The starting design is a 93-residue minibinder that lays two helices across its target, ribonuclease P protein component 2 from Acidilobus.

Target sequence: MITKPSGRPERKARVRRRYIVFEVLTAAELKEDSVRRALESKFQEIFGSESLVLSSFKVIHYDSRLHRGIVRVKSKYTDYAMAVMGLVREIDGVGLLMYPIATSGTVRRAMRKLQKS

Starting binder: QRRRRERAFELFKKLLRRSFEIDLRIFRALKRRARSPEEARRVVRKAFRFFAAAGEALIRAARRLFGGSPADFLEDYIREYYTETARELLREL

A model of the two together, with the target as the first chain:
Amino acid sequence: MITKPSGRPERKARVRRRYIVFEVLTAAELKEDSVRRALESKFQEIFGSESLVLSSFKVIHYDSRLHRGIVRVKSKYTDYAMAVMGLVREIDGVGLLMYPIATSGTVRRAMRKLQKS
Amino acid sequence: QRRRRERAFELFKKLLRRSFEIDLRIFRALKRRARSPEEARRVVRKAFRFFAAAGEALIRAARRLFGGSPADFLEDYIREYYTETARELLREL
């Protein structure tokens, strides 16, 4: 979806988004809501609420069986999202490590990459 | 403005240190729960992927946020820490 601010000179410019597929190394299955809250809270802790909004950072999918998920973020904030993943160590008392395994420009491609071994 | 950047730098260092304090404990716990030598090797392989991907992302974020000598310091800190952590993990194989 493309949003255009009022009074802007480039009214038809598209916001480029990236979809980052990540994997979680952990001993327990985690719920999607827990993963979402943890990542979004960590992003806010490091970069603040303004950056969270401006970046459009969001966990859009998490598969508890595969221990893999997808974050959406504006292209210029990709490194912010990856740094957040590198700084999460615990969700709901469960220790874990998290790292990006692929990026794509579309959700469809990200979903395909999430399911590969 | 300089004071704001200095506080952000100290916050970033603090978050890195807290995150790194438990890395080996997490890897050891995951390796102990491995049900086969093959699963243990998989955990170790993923640890190195974590070091590569997460470490590089943290370094890039530091350069974007701070630049210059502060970013160089953080890069050295992150690389040294992950190098030592990797050595320790390999000694346990």

The structures and outcomes here all express a prediction model's view of the interface; none comes from a laboratory measurement.

On the binder's first helix, Ser19, Ile22, Asp23 and Ile26 gather around the target's loop residue Arg89, with Asp23 forming a salt bridge. Nearer the start of that helix, Leu15 and Arg18 meet target Ile46 and Glu45, respectively. The second helix crosses the target's strands, where binder Lys46 pairs with target Glu23 and binder Phe50 lies against target Leu97, Met98 and Tyr99. It continues along a target helix, where binder Arg60 and Arg64 both pair with target Asp79. Each round edits the best design so far.

Round 1 puts glutamate in place of Arg64 on the second helix, and predicted binding is far weaker. The arginine forms a salt bridge with target Asp79 and rests against Tyr80, whereas the variant has no reliable placement. With the neighboring side chains as they stand, a negative charge near that aspartate is plausibly unwelcome. The edit is dropped.

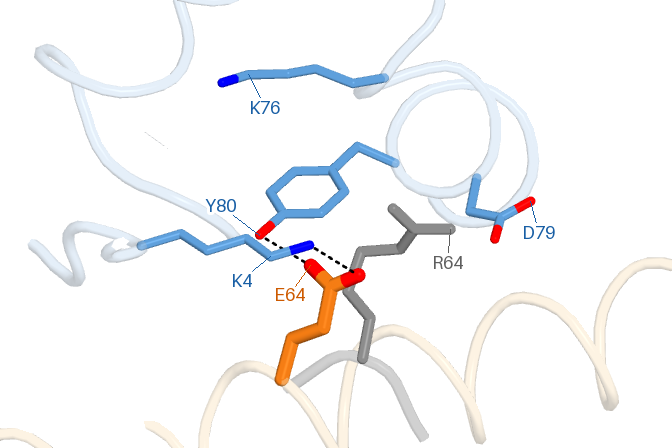
Glutamate in place of Arg64 near target Asp79 and Tyr80, with the old side chain gray, the new one orange and target residues blue. These views use one predicted model apiece and draw its polar contacts as dashes; the text counts only contacts that most of the models share.

Round 2 tries asparagine in place of Leu11, tyrosine in place of Phe20 and isoleucine in place of Phe50. The calculation disfavors the set, so the starting design stays. Binder Leu11 only grazes target Glu45, while Asn11 hydrogen-bonds to its backbone; position 20 has no lasting contact either way. Ile50 keeps target Leu97 and Tyr99 and adds Leu25, but gives up Arg89 and Met98. Elsewhere, new contacts appear, including a salt bridge from binder Arg4 to target Glu50, while binder Ser19 and Ala53 lose their packing. The losses may outweigh the gains, though no single edit can be blamed.

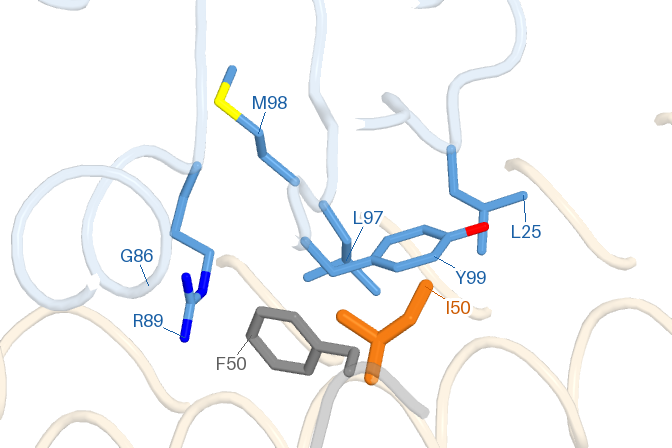
Isoleucine in place of Phe50, among target Leu25, Arg89, Leu97, Met98 and Tyr99.

With tyrosine in place of Lys46, the design of round 3 is much less likely to bind, by the model. The lysine lies along target Leu25 and offers its charge to Glu23 on the same strand. A neutral ring cannot make that salt bridge, which may be part of why the model cannot settle the variant on the target. The binder keeps Lys46.

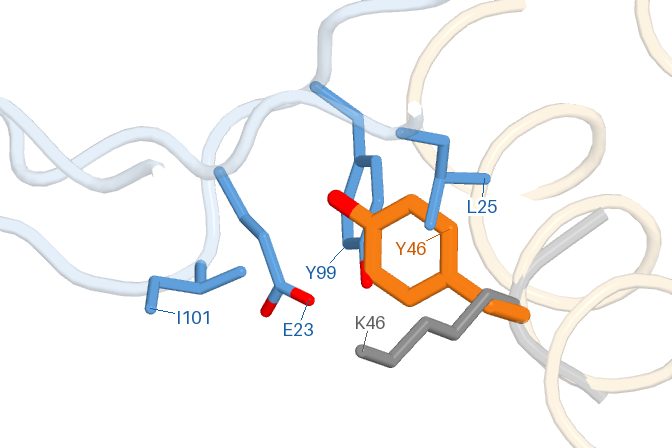
Tyrosine in place of Lys46, laid onto the earlier design's pose beside target Glu23, Leu25 and Tyr99.

Round 4 combines valine in place of Phe50, glutamate in place of Arg60 and phenylalanine in place of Leu65. The combination is strongly disfavored by the calculation and is discarded. No dependable complex emerges, so we must reason from the old contacts. Valine would cover less of the target's strand, glutamate would face the like charge of target Asp79, and phenylalanine would add bulk against target Phe47 and Tyr80. Any of these could contribute.

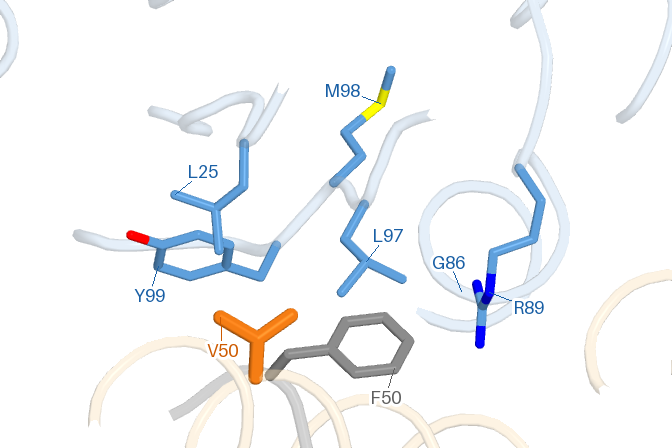
Valine in place of Phe50, with target Leu25, Leu97, Met98 and Tyr99.

In round 5, the edits are lysine in place of Ala53, isoleucine in place of Arg60 and alanine in place of Arg64. Predicted binding falls sharply, and none is kept. The variant, whose position is uncertain, removes both arginines that pair with target Asp79 and puts a long, charged chain where alanine meets target Pro100. These effects cannot be separated here.

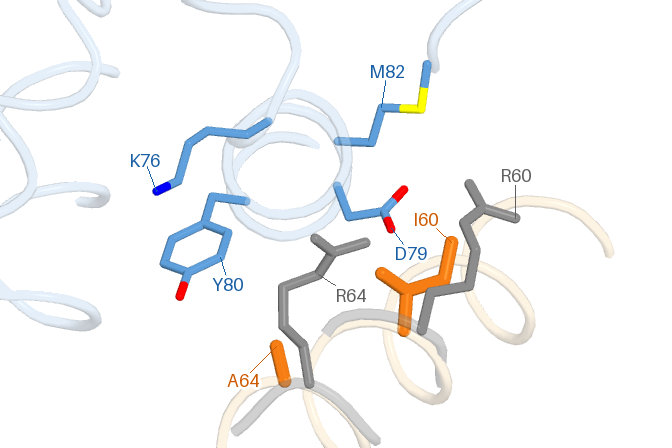
Alanine in place of Arg64 and isoleucine in place of Arg60, laid onto the earlier pose near target Asp79 and Tyr80.

Round 6 puts threonine in place of Ile26 on the first helix, and the design is more likely to bind, by the model. The isoleucine touches target Arg89, Leu96 and Leu97. Threonine instead sits against the target loop at Gly95 and Leu96 and hydrogen-bonds to the backbone of Leu96. Loops often leave backbone groups free to pair, so a small side chain with a hydroxyl probably suits this spot. Farther along the helix, binder Phe12 gains target Phe47 and Leu87, and binder Leu16 also reaches that leucine. Thr26 is carried forward.

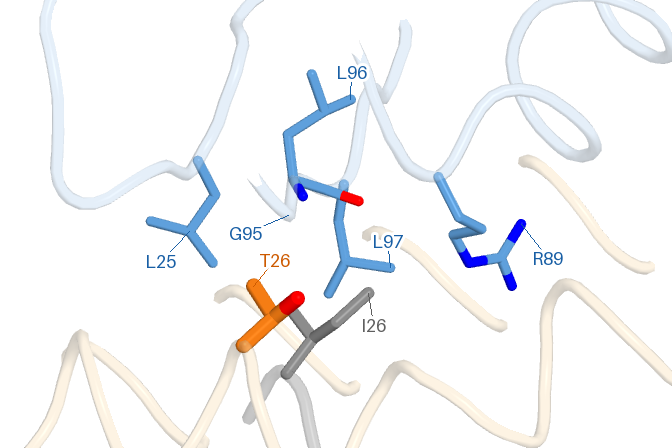
Threonine in place of Ile26, beside target Arg89, Gly95, Leu96 and Leu97.

Round 7 tries tryptophan in place of Ser19, which the calculation heavily disfavors. The serine fits against target Arg89, but with tryptophan there the model finds no convincing arrangement. The likely reading is that the first helix runs too close to the target at this point to admit a large ring. The serine stays.

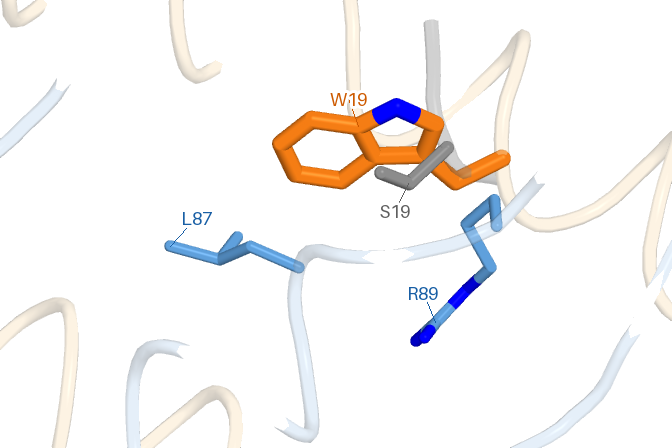
Tryptophan in place of Ser19, near target Leu87 and Arg89.

Glutamate in place of Asp23 and glutamine in place of Phe27 make up round 8. Predicted binding is much weaker, and both are dropped. The aspartate forms a salt bridge with target Arg89, and the phenylalanine leans on target Leu97; the new contacts cannot be read reliably. Glutamate keeps the charge but lengthens the side chain, while glutamine brings a polar group to a hydrophobic contact. Either may disturb the fit.

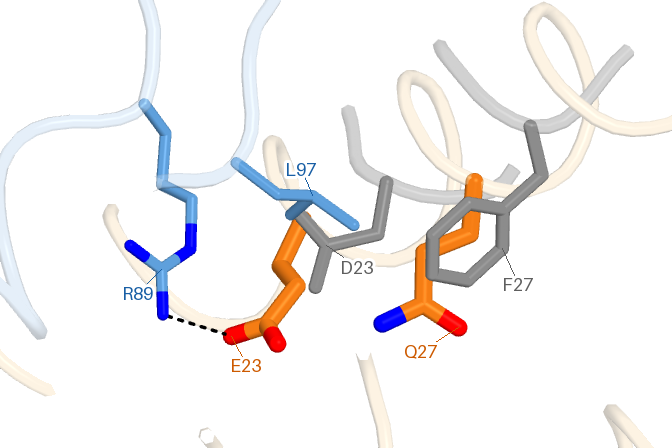
Glutamate in place of Asp23 and glutamine in place of Phe27, with target Arg89 and Leu97.

Round 9 brings tyrosine in place of Ala57, tyrosine in place of Arg60 and isoleucine in place of Arg64. By the model, this variant is far less likely to bind, and it is set aside. Its placement is unresolved, but the new side chains cannot form salt bridges with target Asp79, and a ring may be too large where alanine sits against target Met82.

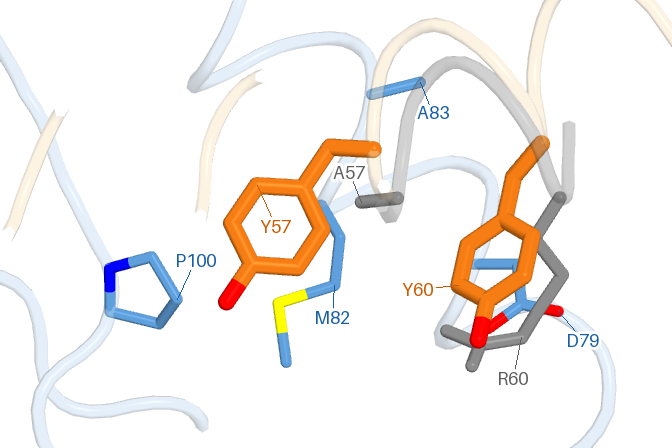
Tyrosines in place of Ala57 and Arg60, by target Asp79, Met82, Ala83 and Pro100.

Round 10 pairs phenylalanine in place of Ser19 with tyrosine in place of Ala29. The calculation strongly disfavors the pair, so neither is kept. Binder Ala29 only brushes target Ala27, while the serine lies against target Arg89. Crowding at position 19 would agree with round 7, although the second edit and the lack of a trustworthy structure leave this an inference.

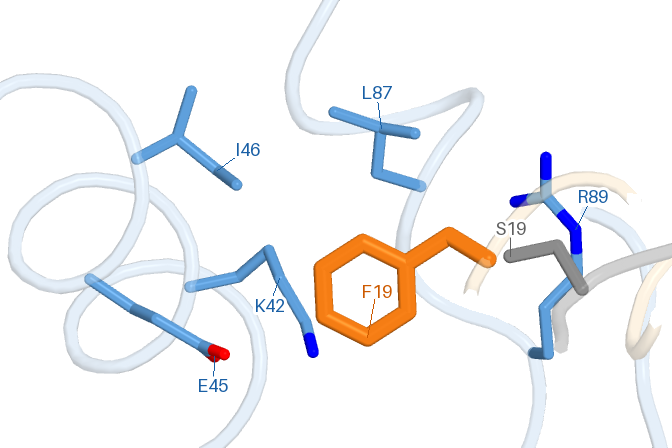
Phenylalanine in place of Ser19, near target Ile46, Leu87 and Arg89.

In round 11, glycine in place of Ala47, tyrosine in place of Phe50 and glutamate in place of Ala61 give far weaker predicted binding. The model cannot place the variant with confidence, and each edit is suspect. Glycine tends to loosen a helix, tyrosine adds a hydroxyl where phenylalanine packs against target Leu25 and Leu97, and glutamate brings negative charge where alanine lightly touches target Asp79 and Ala83. The best design so far is unchanged.

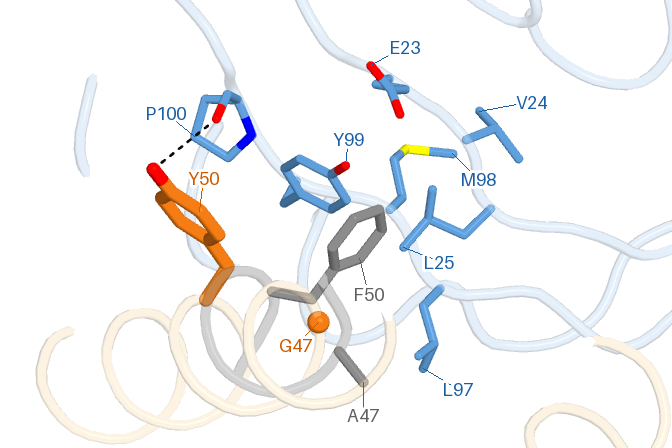
Tyrosine in place of Phe50 and glycine in place of Ala47, with target Leu25, Leu97, Met98 and Tyr99.

Round 12 tries alanine in place of Leu30, arginine in place of Lys46 and leucine in place of Phe50. The design is much less likely to bind, by the model, and is discarded. With no clear complex to inspect, we can only suppose that the smaller side chains at 30 and 50 leave gaps around target Leu25, which both original residues touch. Arginine preserves the charge facing target Glu23, but its own effect is unknown.

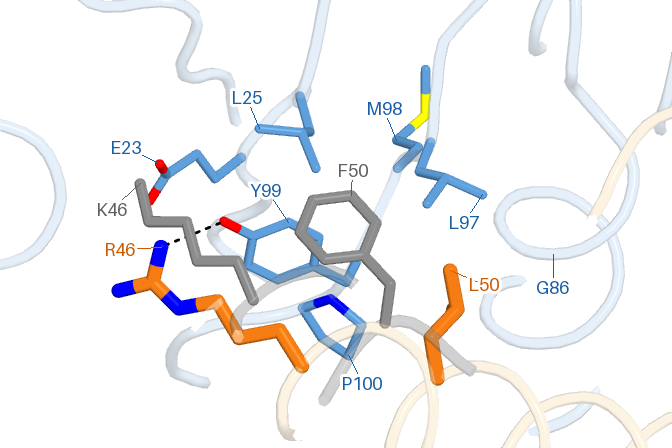
Leucine in place of Phe50 and arginine in place of Lys46, by target Glu23, Leu25, Leu97 and Tyr99.

Round 13 puts leucine in place of Phe20 and threonine in place of Asp23, and predicted binding drops steeply. The variant finds no settled position. Because binder Phe20 makes no lasting target contact, suspicion falls on the branched, neutral threonine beside target Arg89, though the leucine could affect the binder's own fold. Neither edit is retained.

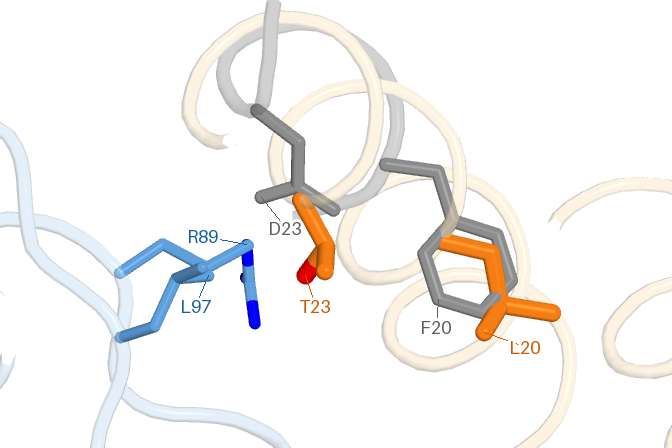
Threonine in place of Asp23 and leucine in place of Phe20, with target Arg89 and Leu97.

Round 14 tests isoleucine in place of Asp23 alone. It is heavily disfavored by the calculation and dropped. The aspartate both packs against and pairs with target Arg89, while the variant has no well-defined interface. Position 23 is therefore sensitive, perhaps because a branched hydrophobic group fits poorly beside that arginine. Since charge and shape change together, the result does not show which matters.

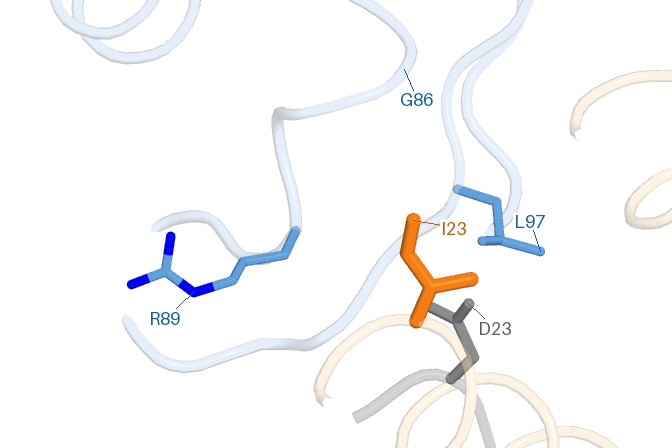
Isoleucine in place of Asp23, near target Gly86, Arg89 and Leu97.

Round 15 combines tryptophan in place of Arg60 with glutamate in place of Arg64, and predicted binding is far stronger. Both salt bridges to target Asp79 disappear. Binder Trp60 instead spreads over target Phe47, Asp79 and Tyr80 and hydrogen-bonds to the aspartate, while binder Glu64 hydrogen-bonds to the tyrosine. An indole offers a broad aromatic face and a hydrogen-bond donor, which plausibly suits this mixed aromatic and acidic patch. The second helix also gains packing with target Tyr99, Ile101 and Gly86, while binder Phe12, Leu15 and Leu16 lose some of theirs.

Recall that the same glutamate fares very poorly in round 1, in a design with Arg60 and Ile26. Its effect may depend on its surroundings, or the tryptophan may outweigh its cost. Both edits are carried forward.

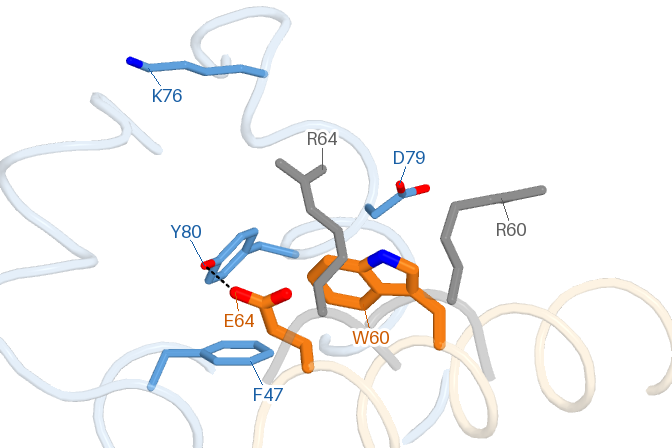
Tryptophan in place of Arg60 and glutamate in place of Arg64, with target Phe47, Lys76, Asp79 and Tyr80.

In round 16, valine in place of Leu30 and tyrosine in place of Trp60 leave the design far less likely to bind, by the model. The leucine spans target Leu25, Thr26 and Ala27, which a shorter valine may not reach, and tyrosine may not reproduce the indole's fit around target Asp79. The variant's placement is too uncertain to decide between these ideas, and both edits are dropped.

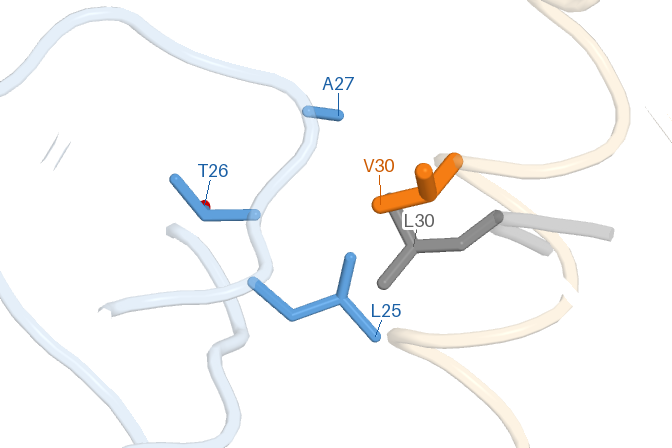
Valine in place of Leu30, beside target Leu25, Thr26 and Ala27.

Round 17 introduces arginine in place of Ser19, glycine in place of Ala53 and glutamine in place of Leu65. The calculation strongly disfavors the set, and it is not kept. No reliable structure results, but arginine would bring bulk and like charge toward target Arg89, glycine would remove the methyl group on target Pro100, and glutamine would make the contact with target Phe47 polar.

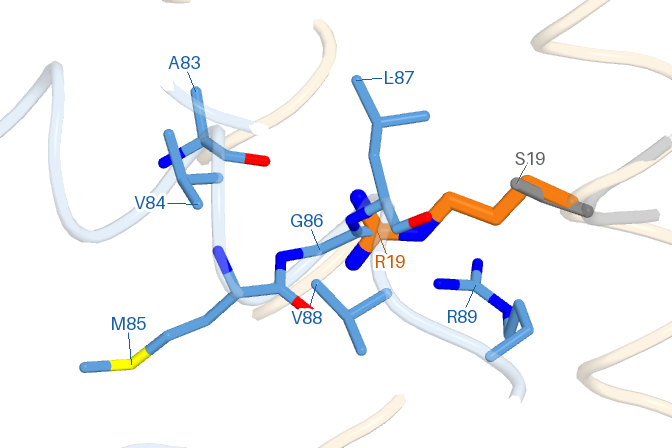
Arginine in place of Ser19, laid onto the earlier pose near target Gly86, Leu87 and Arg89.

Round 18 brings isoleucine in place of Leu15, serine in place of Asp23 and isoleucine in place of Ala53. This set is favored by the calculation. Binder Ile15 keeps the leucine's contact with target Leu87 and adds Ile46, and binder Ile53 sets a larger hydrophobic group on target Pro100. Ser23 gives up the salt bridge to target Arg89 and only skims Leu97. Binder Phe50 gains target Gly86 as binder Leu58 loses it; binder Arg33 leaves target Ala27, and binder Tyr82 loses a hydrogen bond to target Arg89.

No single edit can take the credit. Still, the salt bridge at position 23 is dispensable in this combination, which suggests that size or shape contributes to the earlier setbacks there. All three edits are carried forward.

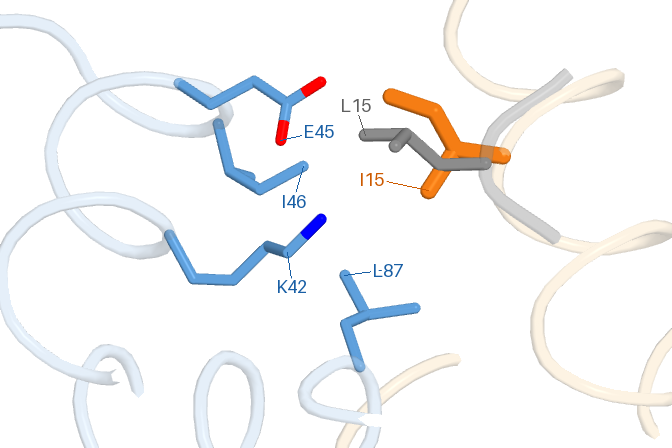
Isoleucine in place of Leu15, with target Lys42, Glu45, Ile46 and Leu87.

Round 19 tries threonine in place of Ser19 and leucine in place of Ile22. Predicted binding is much weaker, and both are dropped. The serine now just grazes target Gly86, Leu87 and Arg89, while the isoleucine rests against that arginine. The variant cannot be placed with confidence, and the contacts do not explain so large a response to such modest edits.

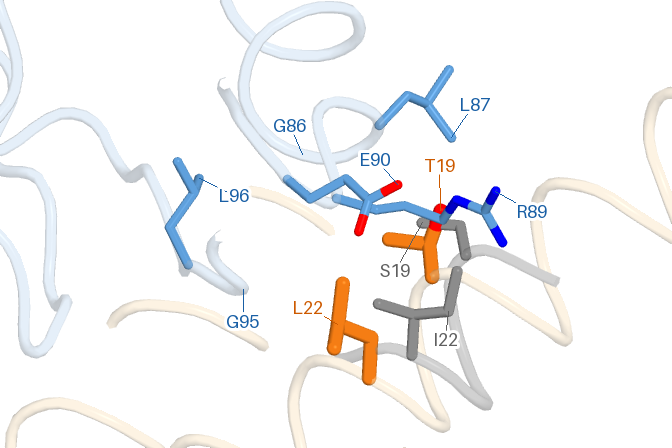
Threonine in place of Ser19 and leucine in place of Ile22, near target Gly86, Leu87 and Arg89.

The best design overall is the one from round 18, carrying Ile15, Ser23, Thr26, Ile53, Trp60 and Glu64. By the model, it is far more likely to bind than the starting design, and its interface is predicted with confidence.

Final binder: QRRRRERAFELFKKILRRSFEISLRTFRALKRRARSPEEARRVVRKAFRFFAIAGEALIWAARELFGGSPADFLEDYIREYYTETARELLREL

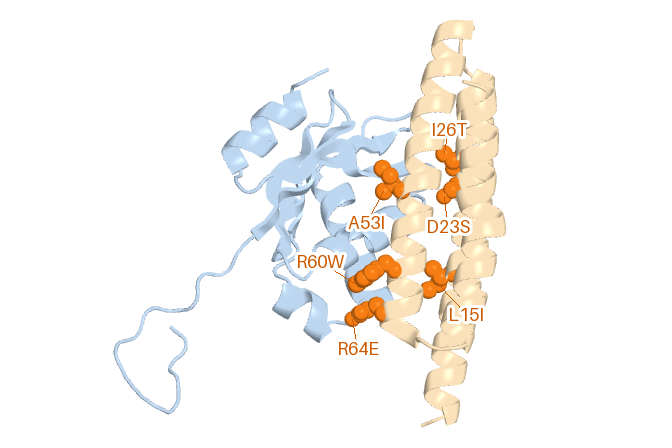
The whole final complex, with the target pale blue, the binder pale orange and side chains that differ from the start as orange spheres.

What does this target want from a binder? On the second helix, the predictions favor tryptophan at 60 together with glutamate at 64, providing aromatic packing and a hydrogen bond on the patch formed by target Phe47, Asp79 and Tyr80. Binder Ala57, Leu58 and Leu65 supply the nearby hydrophobic contacts. Over the strands, the predictions favor lysine at 46 opposite target Glu23, phenylalanine at 50 against target Leu97, and a hydrophobic side chain at 53 on target Pro100. Every replacement of Phe50 is disfavored, though always in the company of other edits.

On the first helix, the predictions favor aliphatic side chains at 15, 22 and 30, with small polar ones between them: serine at 19, serine or aspartate at 23, and threonine at 26 against the target's Gly95 and Leu96. That threonine is the only improvement traced to a single edit, although its backbone hydrogen bond is not seen in the final complex. The predictions argue against bulk at 19, branched side chains at 23, tyrosine at 46, and glutamate at 64 as a lone edit. Around target Arg89 in particular, they favor a close, compact fit, and even conservative edits there deserve caution.